Binding a Thermaceae helix-turn-helix domain: a nanobody, mutation by mutation

The target is a helix-turn-helix domain-containing protein from Thermaceae.

Target sequence: MGNFRYIELSQEEDEQLRAIEQSPHMNKKVRLRSQMIRLSNQRWEMSRIAGYVGCHVRTVGAALNAWVSRKFEGLADRPQKGNRRKLHAEALQFMRDKLAEDRCWN

Starting nanobody, the first "current lead": DVQLVESGGGLVQAGGSLGLSCAASGTIFDGNLYGWYRQAPGKQREMVATSTRSGSTNYADSAKGRFTISRDNAKNTVYLQMNSLKPEDTAVYYCNYIAFYGDTFIRNYWGQGTQVTVSS

Backbone model:
């Protein structure tokens, strides 16, 4: 059997994904993937989700599979193999650089 | 890696007030989404309040009108002011922080929790 027919979310996971979905500054792909996952938790078939969201069923399947394997990290696009640690470090370094700039912007 | 440390929990009489804080340390993000969650014995962990980067807040029905989430970005700290406490508010309260950078970085962080006990 495949690993799942529907996503099953804990109450906390459902509420976290709802908060992400409702965050207007969040990347659109991340918000849509959160919505797809929550609809599957509500027992929507992938084809229904795809029709409602307005995307290909393959896109829905990929989002649900990414959630099963990576949870919240699956909401992001997967970096190329070998770049995952580098992208993470670069994001952290960018955030550190922004905080340091608050003191000395020219 | 981010560490979240909650504080401010304790024992309080019904009708009383308590302020929780959650300090973030380690690699500090601009913060995309903070939340307070709680878990009572025998129940699943549930949302109490969330605060987005844009300043939007969302509250569980059980918290509306009594609890206020706020944040101090200079101190990397999020707060939960709890008023008119009831015995059913007794739970371990957890700080949650979901960090985002574009569509290539997402991390979900939890604190260790702080006990709140409301006696009748």

Every structure and every binding outcome here is computed; nothing has been measured in a lab.

1. Does G31I leave the nanobody binding the target better or worse than the current lead, the starting design?
Prediction: worse, by a wide margin. Position 31 is in CDR1 and has no steady target contact as Gly or as Ile. The changes come elsewhere: the binder's Phe29 loses the target's Leu92, Leu33 loses Ile20, and Gln44 loses its hydrogen bond to the backbone of Gln11. Probably the much bulkier side chain disturbs its surroundings. The starting design stays in the lead.

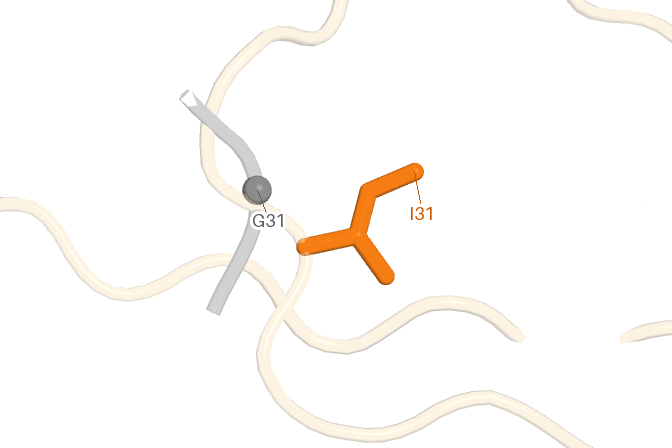
Close-up of G31I, old side chain in gray and new one in orange; target residues are drawn in blue in this series, but none is close enough to appear here. The close-ups each come from a single predicted structure, whose polar contacts are dashed; the description keeps to bonds found in a majority of the models.

2. When you have a moment, how does the R53L candidate compare with the current lead in its affinity for the target?
Prediction: it falls short. Arg53, in CDR2, only brushes the target's His25, and Leu53 has no steady contact at all. Two hydrogen bonds also vanish: from Gln44 to the backbone of Gln11, and from the backbone of Met47 to Glu15. Those losses may matter more than the faint touch at His25. The lead is unchanged.

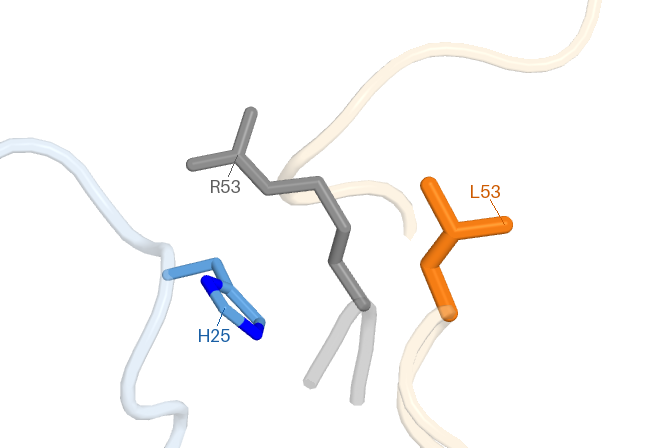
Close-up of R53L with the target's His25.

3. Relative to the current lead, would N108Q be expected to raise or lower binding to the target?
Prediction: lower it, and strongly. In CDR3, the binder's Asn108 hydrogen-bonds to the target's Gln16 and rests against Phe72. With Gln108, the model cannot settle on a reliable placement, so there are no new contacts to interpret. Gln carries the same amide group on a longer side chain, and that extra length is a likely problem. Asn108 stays.

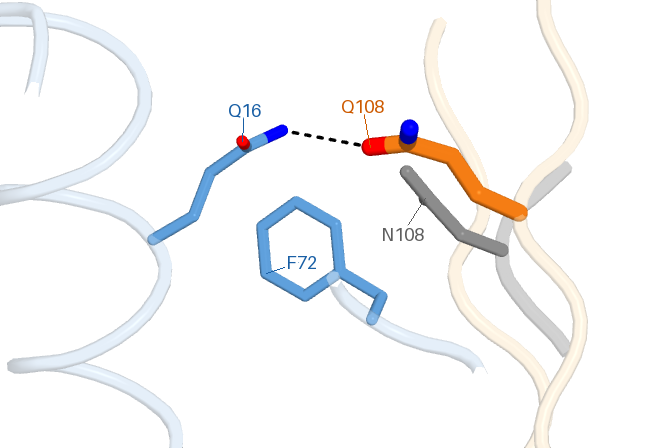
Close-up of N108Q with the target's Gln16 and Phe72.

4. Is L33I/S54G/S56K harmful or helpful to the complex with the target?
Prediction: helpful. In CDR1, Ile33 keeps Leu33's contacts with the target's Ala19 and Ile20, as suits one nonpolar side chain replacing another. In CDR2, Gly54 keeps only a trace of Ser54's contact with His25, while Lys56 grazes Gln22 where Ser56 had nothing steady. Thr52 gains Ser23, but Phe29 loses Leu92 and Met95, and Gln44 loses its hydrogen bond to the backbone of Gln11. The contacts don't show which mutation helps. All three are carried forward in the new lead.

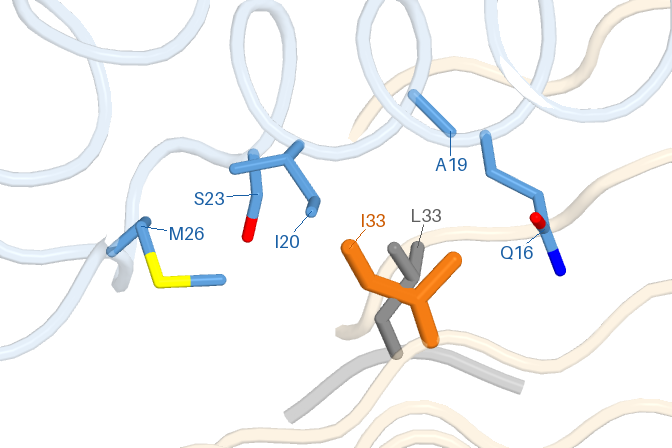
Close-up of L33I with the target's Gln16, Ala19, Ile20, Ser23 and Met26.

5. Should I expect G31I/I106V/R107L to boost binding?
Prediction: no, expect a steep decline. In CDR3, Ile106 touches the target's Val30, Phe72, Leu75 and Ala76; the smaller Val106 keeps only Val30 and Leu75. Arg107 has a salt bridge with Glu73, which uncharged Leu107 cannot form. Ile31, in CDR1, again touches nothing. Losing the charge pair is a plausible cost, but the three mutations cannot be separated here. The lead holds.

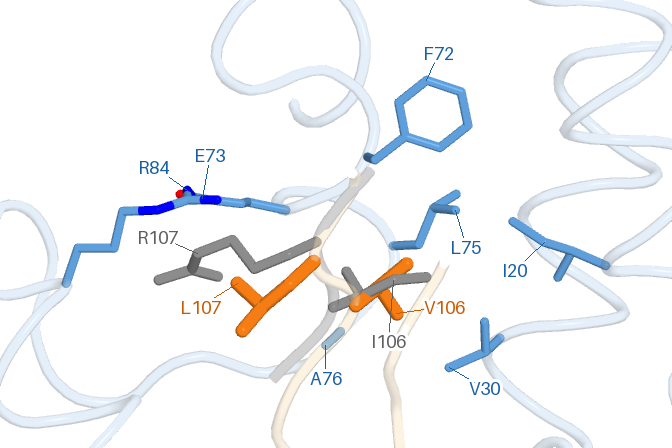
Close-up of I106V/R107L with the target's Ile20, Val30, Phe72, Glu73, Leu75, Ala76 and Arg84.

6. Does G31I/N58L leave the nanobody binding better or worse than the current lead?
Prediction: worse. Asn58, in CDR2, hydrogen-bonds to the target's Gln22; nonpolar Leu58 cannot, and only skims Ala19 and Gln22. Ile31 still has no steady contact. Asn32 and Ile33 gain Met26, but Phe100 loses His25 and Asp103 loses both Asn27 and a backbone-to-backbone hydrogen bond with Asp77. Either mutation could be responsible, so Leu58 is not settled by this result. Neither is kept.

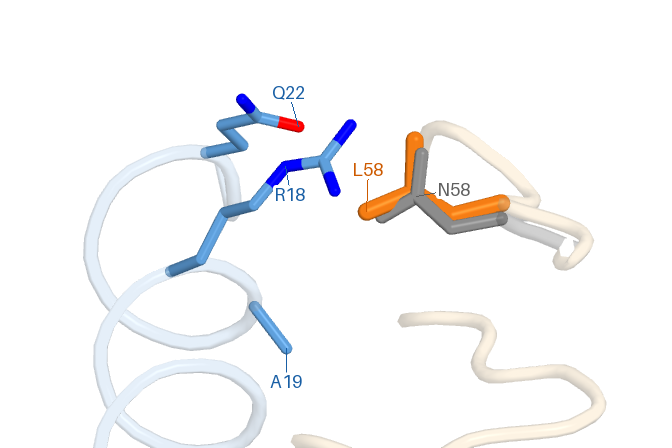
Close-up of N58L with the target's Arg18, Ala19 and Gln22.

7. When you have a moment, how does the N96Q/I106Y candidate compare with the current lead in affinity?
Prediction: it falls far short. Both positions are in CDR3. Asn96 hydrogen-bonds to the target's Gln16, and Ile106 sits against Val30, Phe72, Leu75 and Ala76. The model finds no dependable arrangement for the double mutant, so its contacts can't be read. Both new side chains are larger, which may make them hard to fit, but the pair doesn't reveal which one does the damage. The lead is retained.

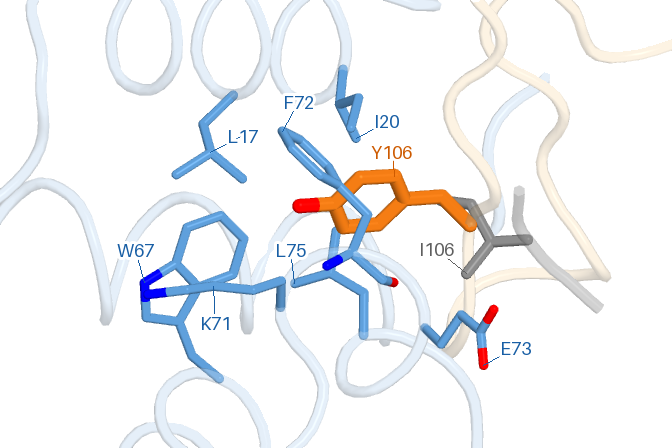
Close-up of I106Y, the candidate laid onto the earlier pose, with the target's Leu17, Ile20, Trp67, Lys71, Phe72, Glu73 and Leu75.

8. Relative to the current lead, would T50M/K56H/F100Y be expected to raise or lower binding?
Prediction: lower it. In CDR2, Met50 reaches the target's Glu15 and Gln16 as well as Thr50's partner Ala19, while His56 loses the light touch Lys56 had on Gln22. In CDR3, Tyr100 keeps Met26 but loses His25. Elsewhere, Thr52 loses Ser23, Ile106 loses Ala76 and Trp110 loses Gln16. The larger Met50 may cause some of this shift, though the combination doesn't prove it. The lead stands.

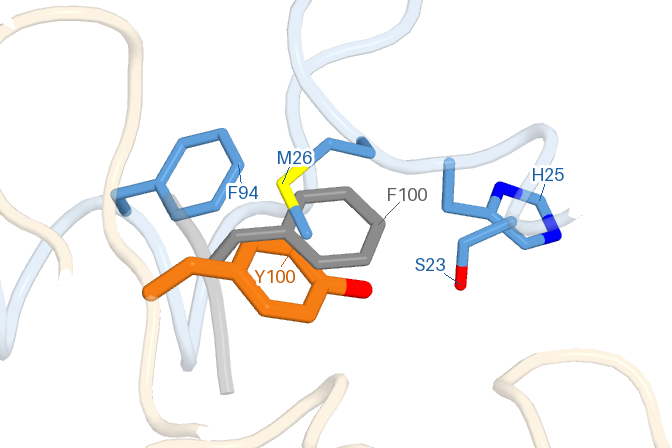
Close-up of F100Y with the target's Ser23, His25, Met26 and Phe94.

9. Is T52D harmful or helpful to the complex?
Prediction: neither; roughly neutral. Thr52, in CDR2, touches the target's Ser23. Asp52 keeps that contact and adds a hydrogen bond to the same residue, a natural pairing for two polar side chains. The pose shifts a little, and the extra bond brings no predicted gain by itself. Thr52 remains in the lead.

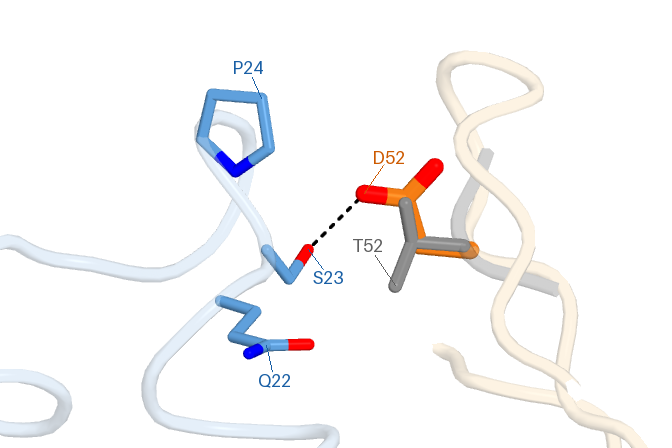
Close-up of T52D, the old binder laid onto the new pose, with the target's Gln22, Ser23 and Pro24.

10. Should I expect F100Y to boost binding?
Prediction: no, expect little change. Tyr100 keeps Phe100's contacts with the target's His25 and Met26, and its hydroxyl allows new hydrogen bonds to Ser23 and to the backbone of Met26. Those additions don't translate into a predicted advantage. The result also suggests that F100Y alone doesn't account for the earlier triple mutant's decline. Phe100 stays for now.

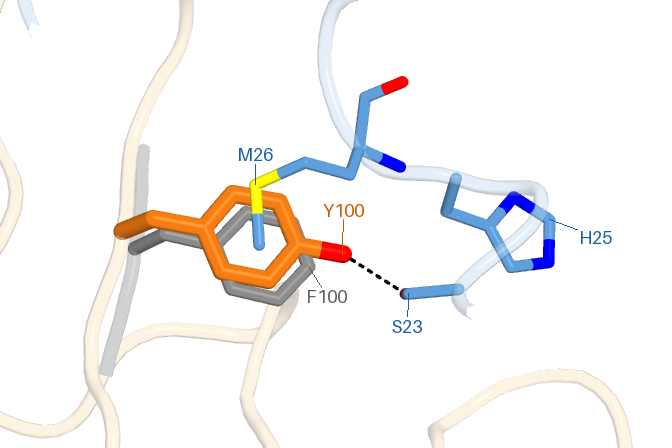
Close-up of F100Y with the target's Ser23, His25 and Met26.

11. Does F100Q leave the nanobody binding better or worse than the current lead?
Prediction: better. Gln100 gives up Phe100's contacts with the target's His25 and Met26, and instead touches Asn27 and hydrogen-bonds to its backbone. Ile33 gains Met26. Asp103 moves away from Asn27 and Asp77, losing a backbone hydrogen bond but also a like-charge clash. A polar side chain suits Asn27, yet Tyr100 also made hydrogen bonds without gaining, so polarity is only a partial explanation. Gln100 joins the lead.

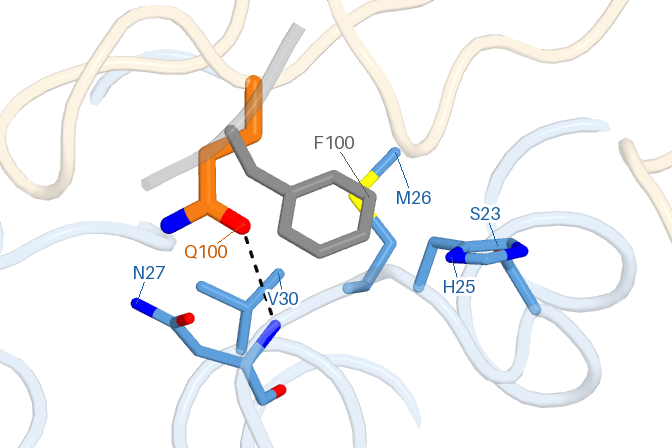
Close-up of F100Q with the target's Ser23, His25, Met26, Asn27 and Val30.

12. When you have a moment, how does the T52D/N58L candidate compare with the current lead?
Prediction: it outperforms the lead. Asp52 again adds a hydrogen bond to the target's Ser23. Leu58 trades Asn58's hydrogen bond to Gln22 for contact with Ala19, a sensible match of nonpolar groups. Met47's backbone regains its hydrogen bond to Glu15, while Arg53's backbone loses one to His25. Asp103 returns to Asp77, with both the backbone bond and the like charge. T52D was neutral alone in an earlier lead, but this pair doesn't divide the credit. Both mutations are carried forward.

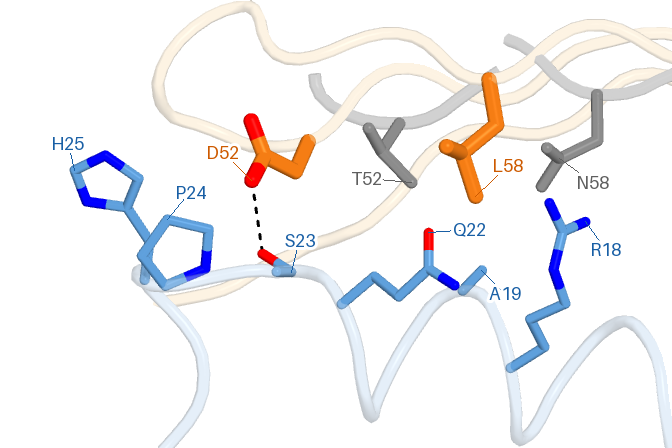
Close-up of T52D/N58L with the target's Arg18, Ala19, Gln22, Ser23, Pro24 and His25.

13. Relative to the current lead, would F105S be expected to raise or lower binding?
Prediction: neither; binding likely stays about the same. Phe105, in CDR3, makes only slight contact with the target's Ala76, and so does Ser105. Ile106 loses Ala76, while Asp103 is no longer crowded by the like charge of Asp77. With so little contact to begin with, the loss of an aromatic ring here probably costs little. Phe105 stays.

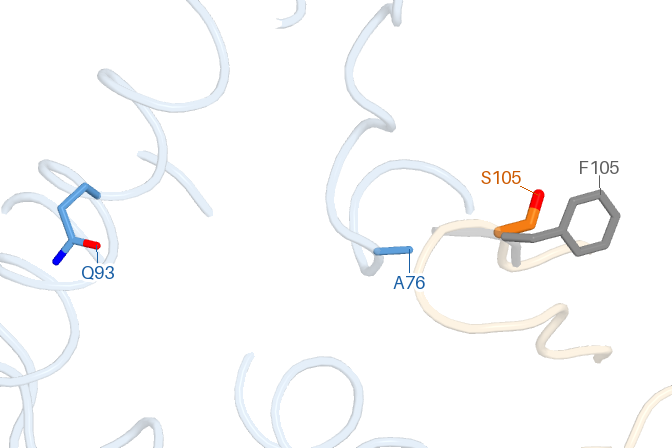
Close-up of F105S with the target's Ala76 and Gln93.

14. Is G31I/R53S harmful or helpful to the complex?
Prediction: neither; roughly neutral. This time Ile31 does find a partner, the target's Met26, a nonpolar match. Ser53 loses Arg53's contact with His25, and Gln44 regains its hydrogen bond to the backbone of Gln11. Gains and losses may offset each other, though the pair can't show each mutation's share. The lead keeps Gly31 and Arg53.

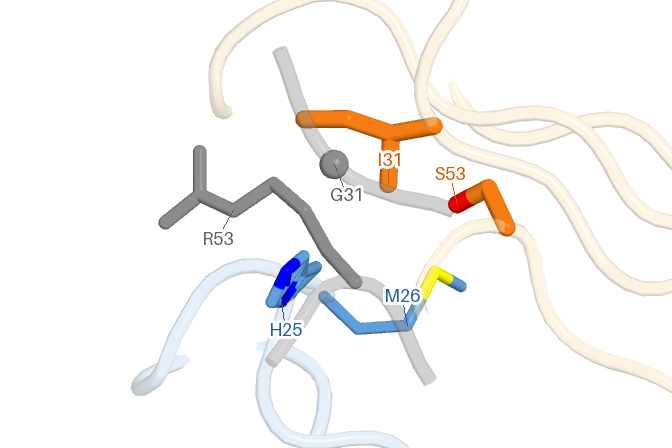
Close-up of G31I/R53S with the target's His25 and Met26.

15. Should I expect I33F to boost binding?
Prediction: no, expect a large decline. Phe33 keeps Ile33's contacts with the target's Ala19, Ile20 and Met26 and even adds Ser23. Gln44 also gains a hydrogen bond to the backbone of Gln11, while Ile98 loses Gln16. The contact changes don't explain so large a drop; the bulk of the aromatic ring may carry a cost they don't show. Ile33 stays.

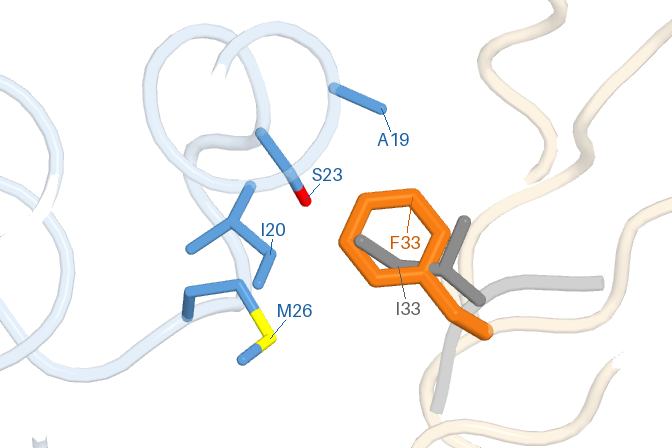
Close-up of I33F with the target's Ala19, Ile20, Ser23 and Met26.

16. Does K56H/T104F/I106E leave the nanobody binding better or worse than the current lead?
Prediction: much worse. Lys56 lightly touches the target's Gln22 and Pro24, Thr104 rests on Pro79, and Ile106 on Ala76. The triple mutant has no placement the model trusts. Putting a charged Glu where nonpolar Ile meets Ala is a likely liability, but the other two mutations can't be cleared. None is adopted.

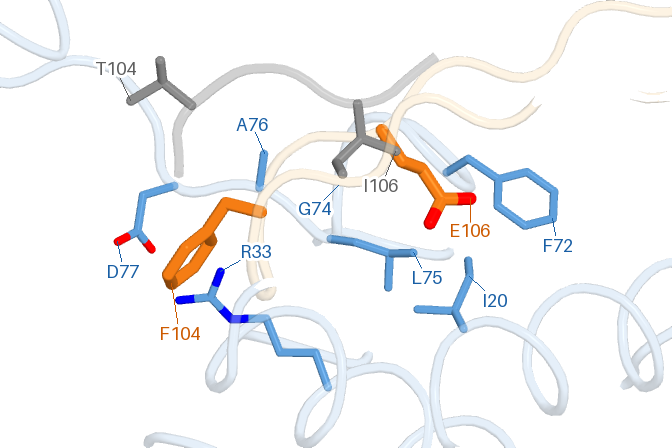
Close-up of T104F/I106E, the candidate laid onto the earlier pose, with the target's Ile20, Arg33, Phe72, Gly74, Leu75, Ala76 and Asp77.

17. When you have a moment, how does the L58A candidate compare with the current lead?
Prediction: it falls far short. Leu58 rests on the target's Ala19; Ala58 touches Pro24 instead, the pose shifts, and Met47's backbone loses its hydrogen bond to Glu15. Ala is nonpolar too, so the likely shortfall is size. Leu58 stays in the lead.

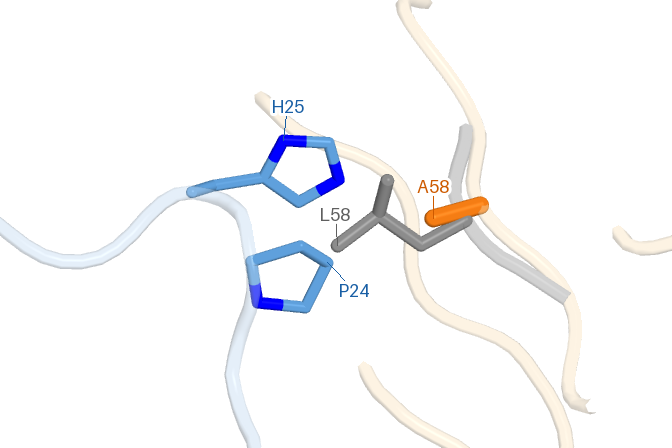
Close-up of L58A, the old binder laid onto the new pose, with the target's Pro24 and His25.

18. Relative to the current lead, would I33L/D52T/K56L be expected to raise or lower binding?
Prediction: lower it. Leu33 keeps the target's Ala19 and Ile20 but loses Met26. Thr52 still touches Ser23 but lacks Asp52's hydrogen bond. Leu56 makes firmer contact with Pro24 than Lys56 did, while losing its faint touch on Gln22. The lost contacts at 33 and 52 may outweigh that gain, though the three effects are not separated. The lead is unchanged.

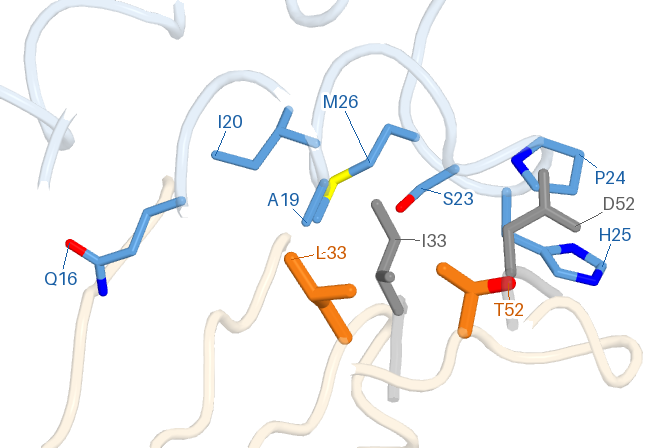
Close-up of I33L/D52T with the target's Gln16, Ala19, Ile20, Ser23, Pro24, His25 and Met26.

The overall best is therefore the T52D/N58L candidate, which also carries L33I, S54G, S56K and F100Q. It is predicted to bind far better than the starting design, with a confidently modelled interface.

Final sequence: DVQLVESGGGLVQAGGSLGLSCAASGTIFDGNIYGWYRQAPGKQREMVATSDRGGKTLYADSAKGRFTISRDNAKNTVYLQMNSLKPEDTAVYYCNYIAQYGDTFIRNYWGQGTQVTVSS

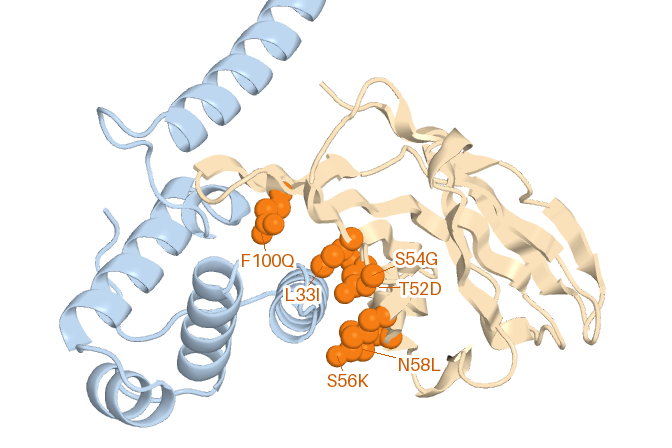
The whole final complex, target in pale blue and binder in pale orange, with the side chains that differ from the start as orange spheres.

What this target wants from a binder

The predictions favor a compact nonpolar patch against the target's Ala19, Ile20 and Met26. Ile33 fills much of it; Phe33 is strongly disfavored, and Leu33 looks weaker only in combination. At 58, Leu beats Ala clearly, while its advantage over Asn appears only alongside T52D.

Around that patch, polar partners should match in size as well as chemistry. Asn108 suits Gln16 and Phe72, and lengthening it to Gln is costly. Asn96 also bonds to Gln16, but was changed only in a pair. Gln100 is favored beside Asn27 over Phe, with Tyr no better than Phe. Asp52 suits Ser23, though alone it is neutral.

At the edges, Arg45 pairs with Glu12 and Arg107 with Glu73. The first was never varied and the second only in a group, so keeping both positive charges is sensible rather than proven. Likewise, every group that replaced Ile106 fared worse, which favors a nonpolar side chain of that size near Ala76.

The predictions advise caution with bulk at Gly31, which was harmful alone in the starting design but tolerated later beside R53S. Phe105 looks freer to change. Above all, a new contact or hydrogen bond is no guarantee of better predicted binding.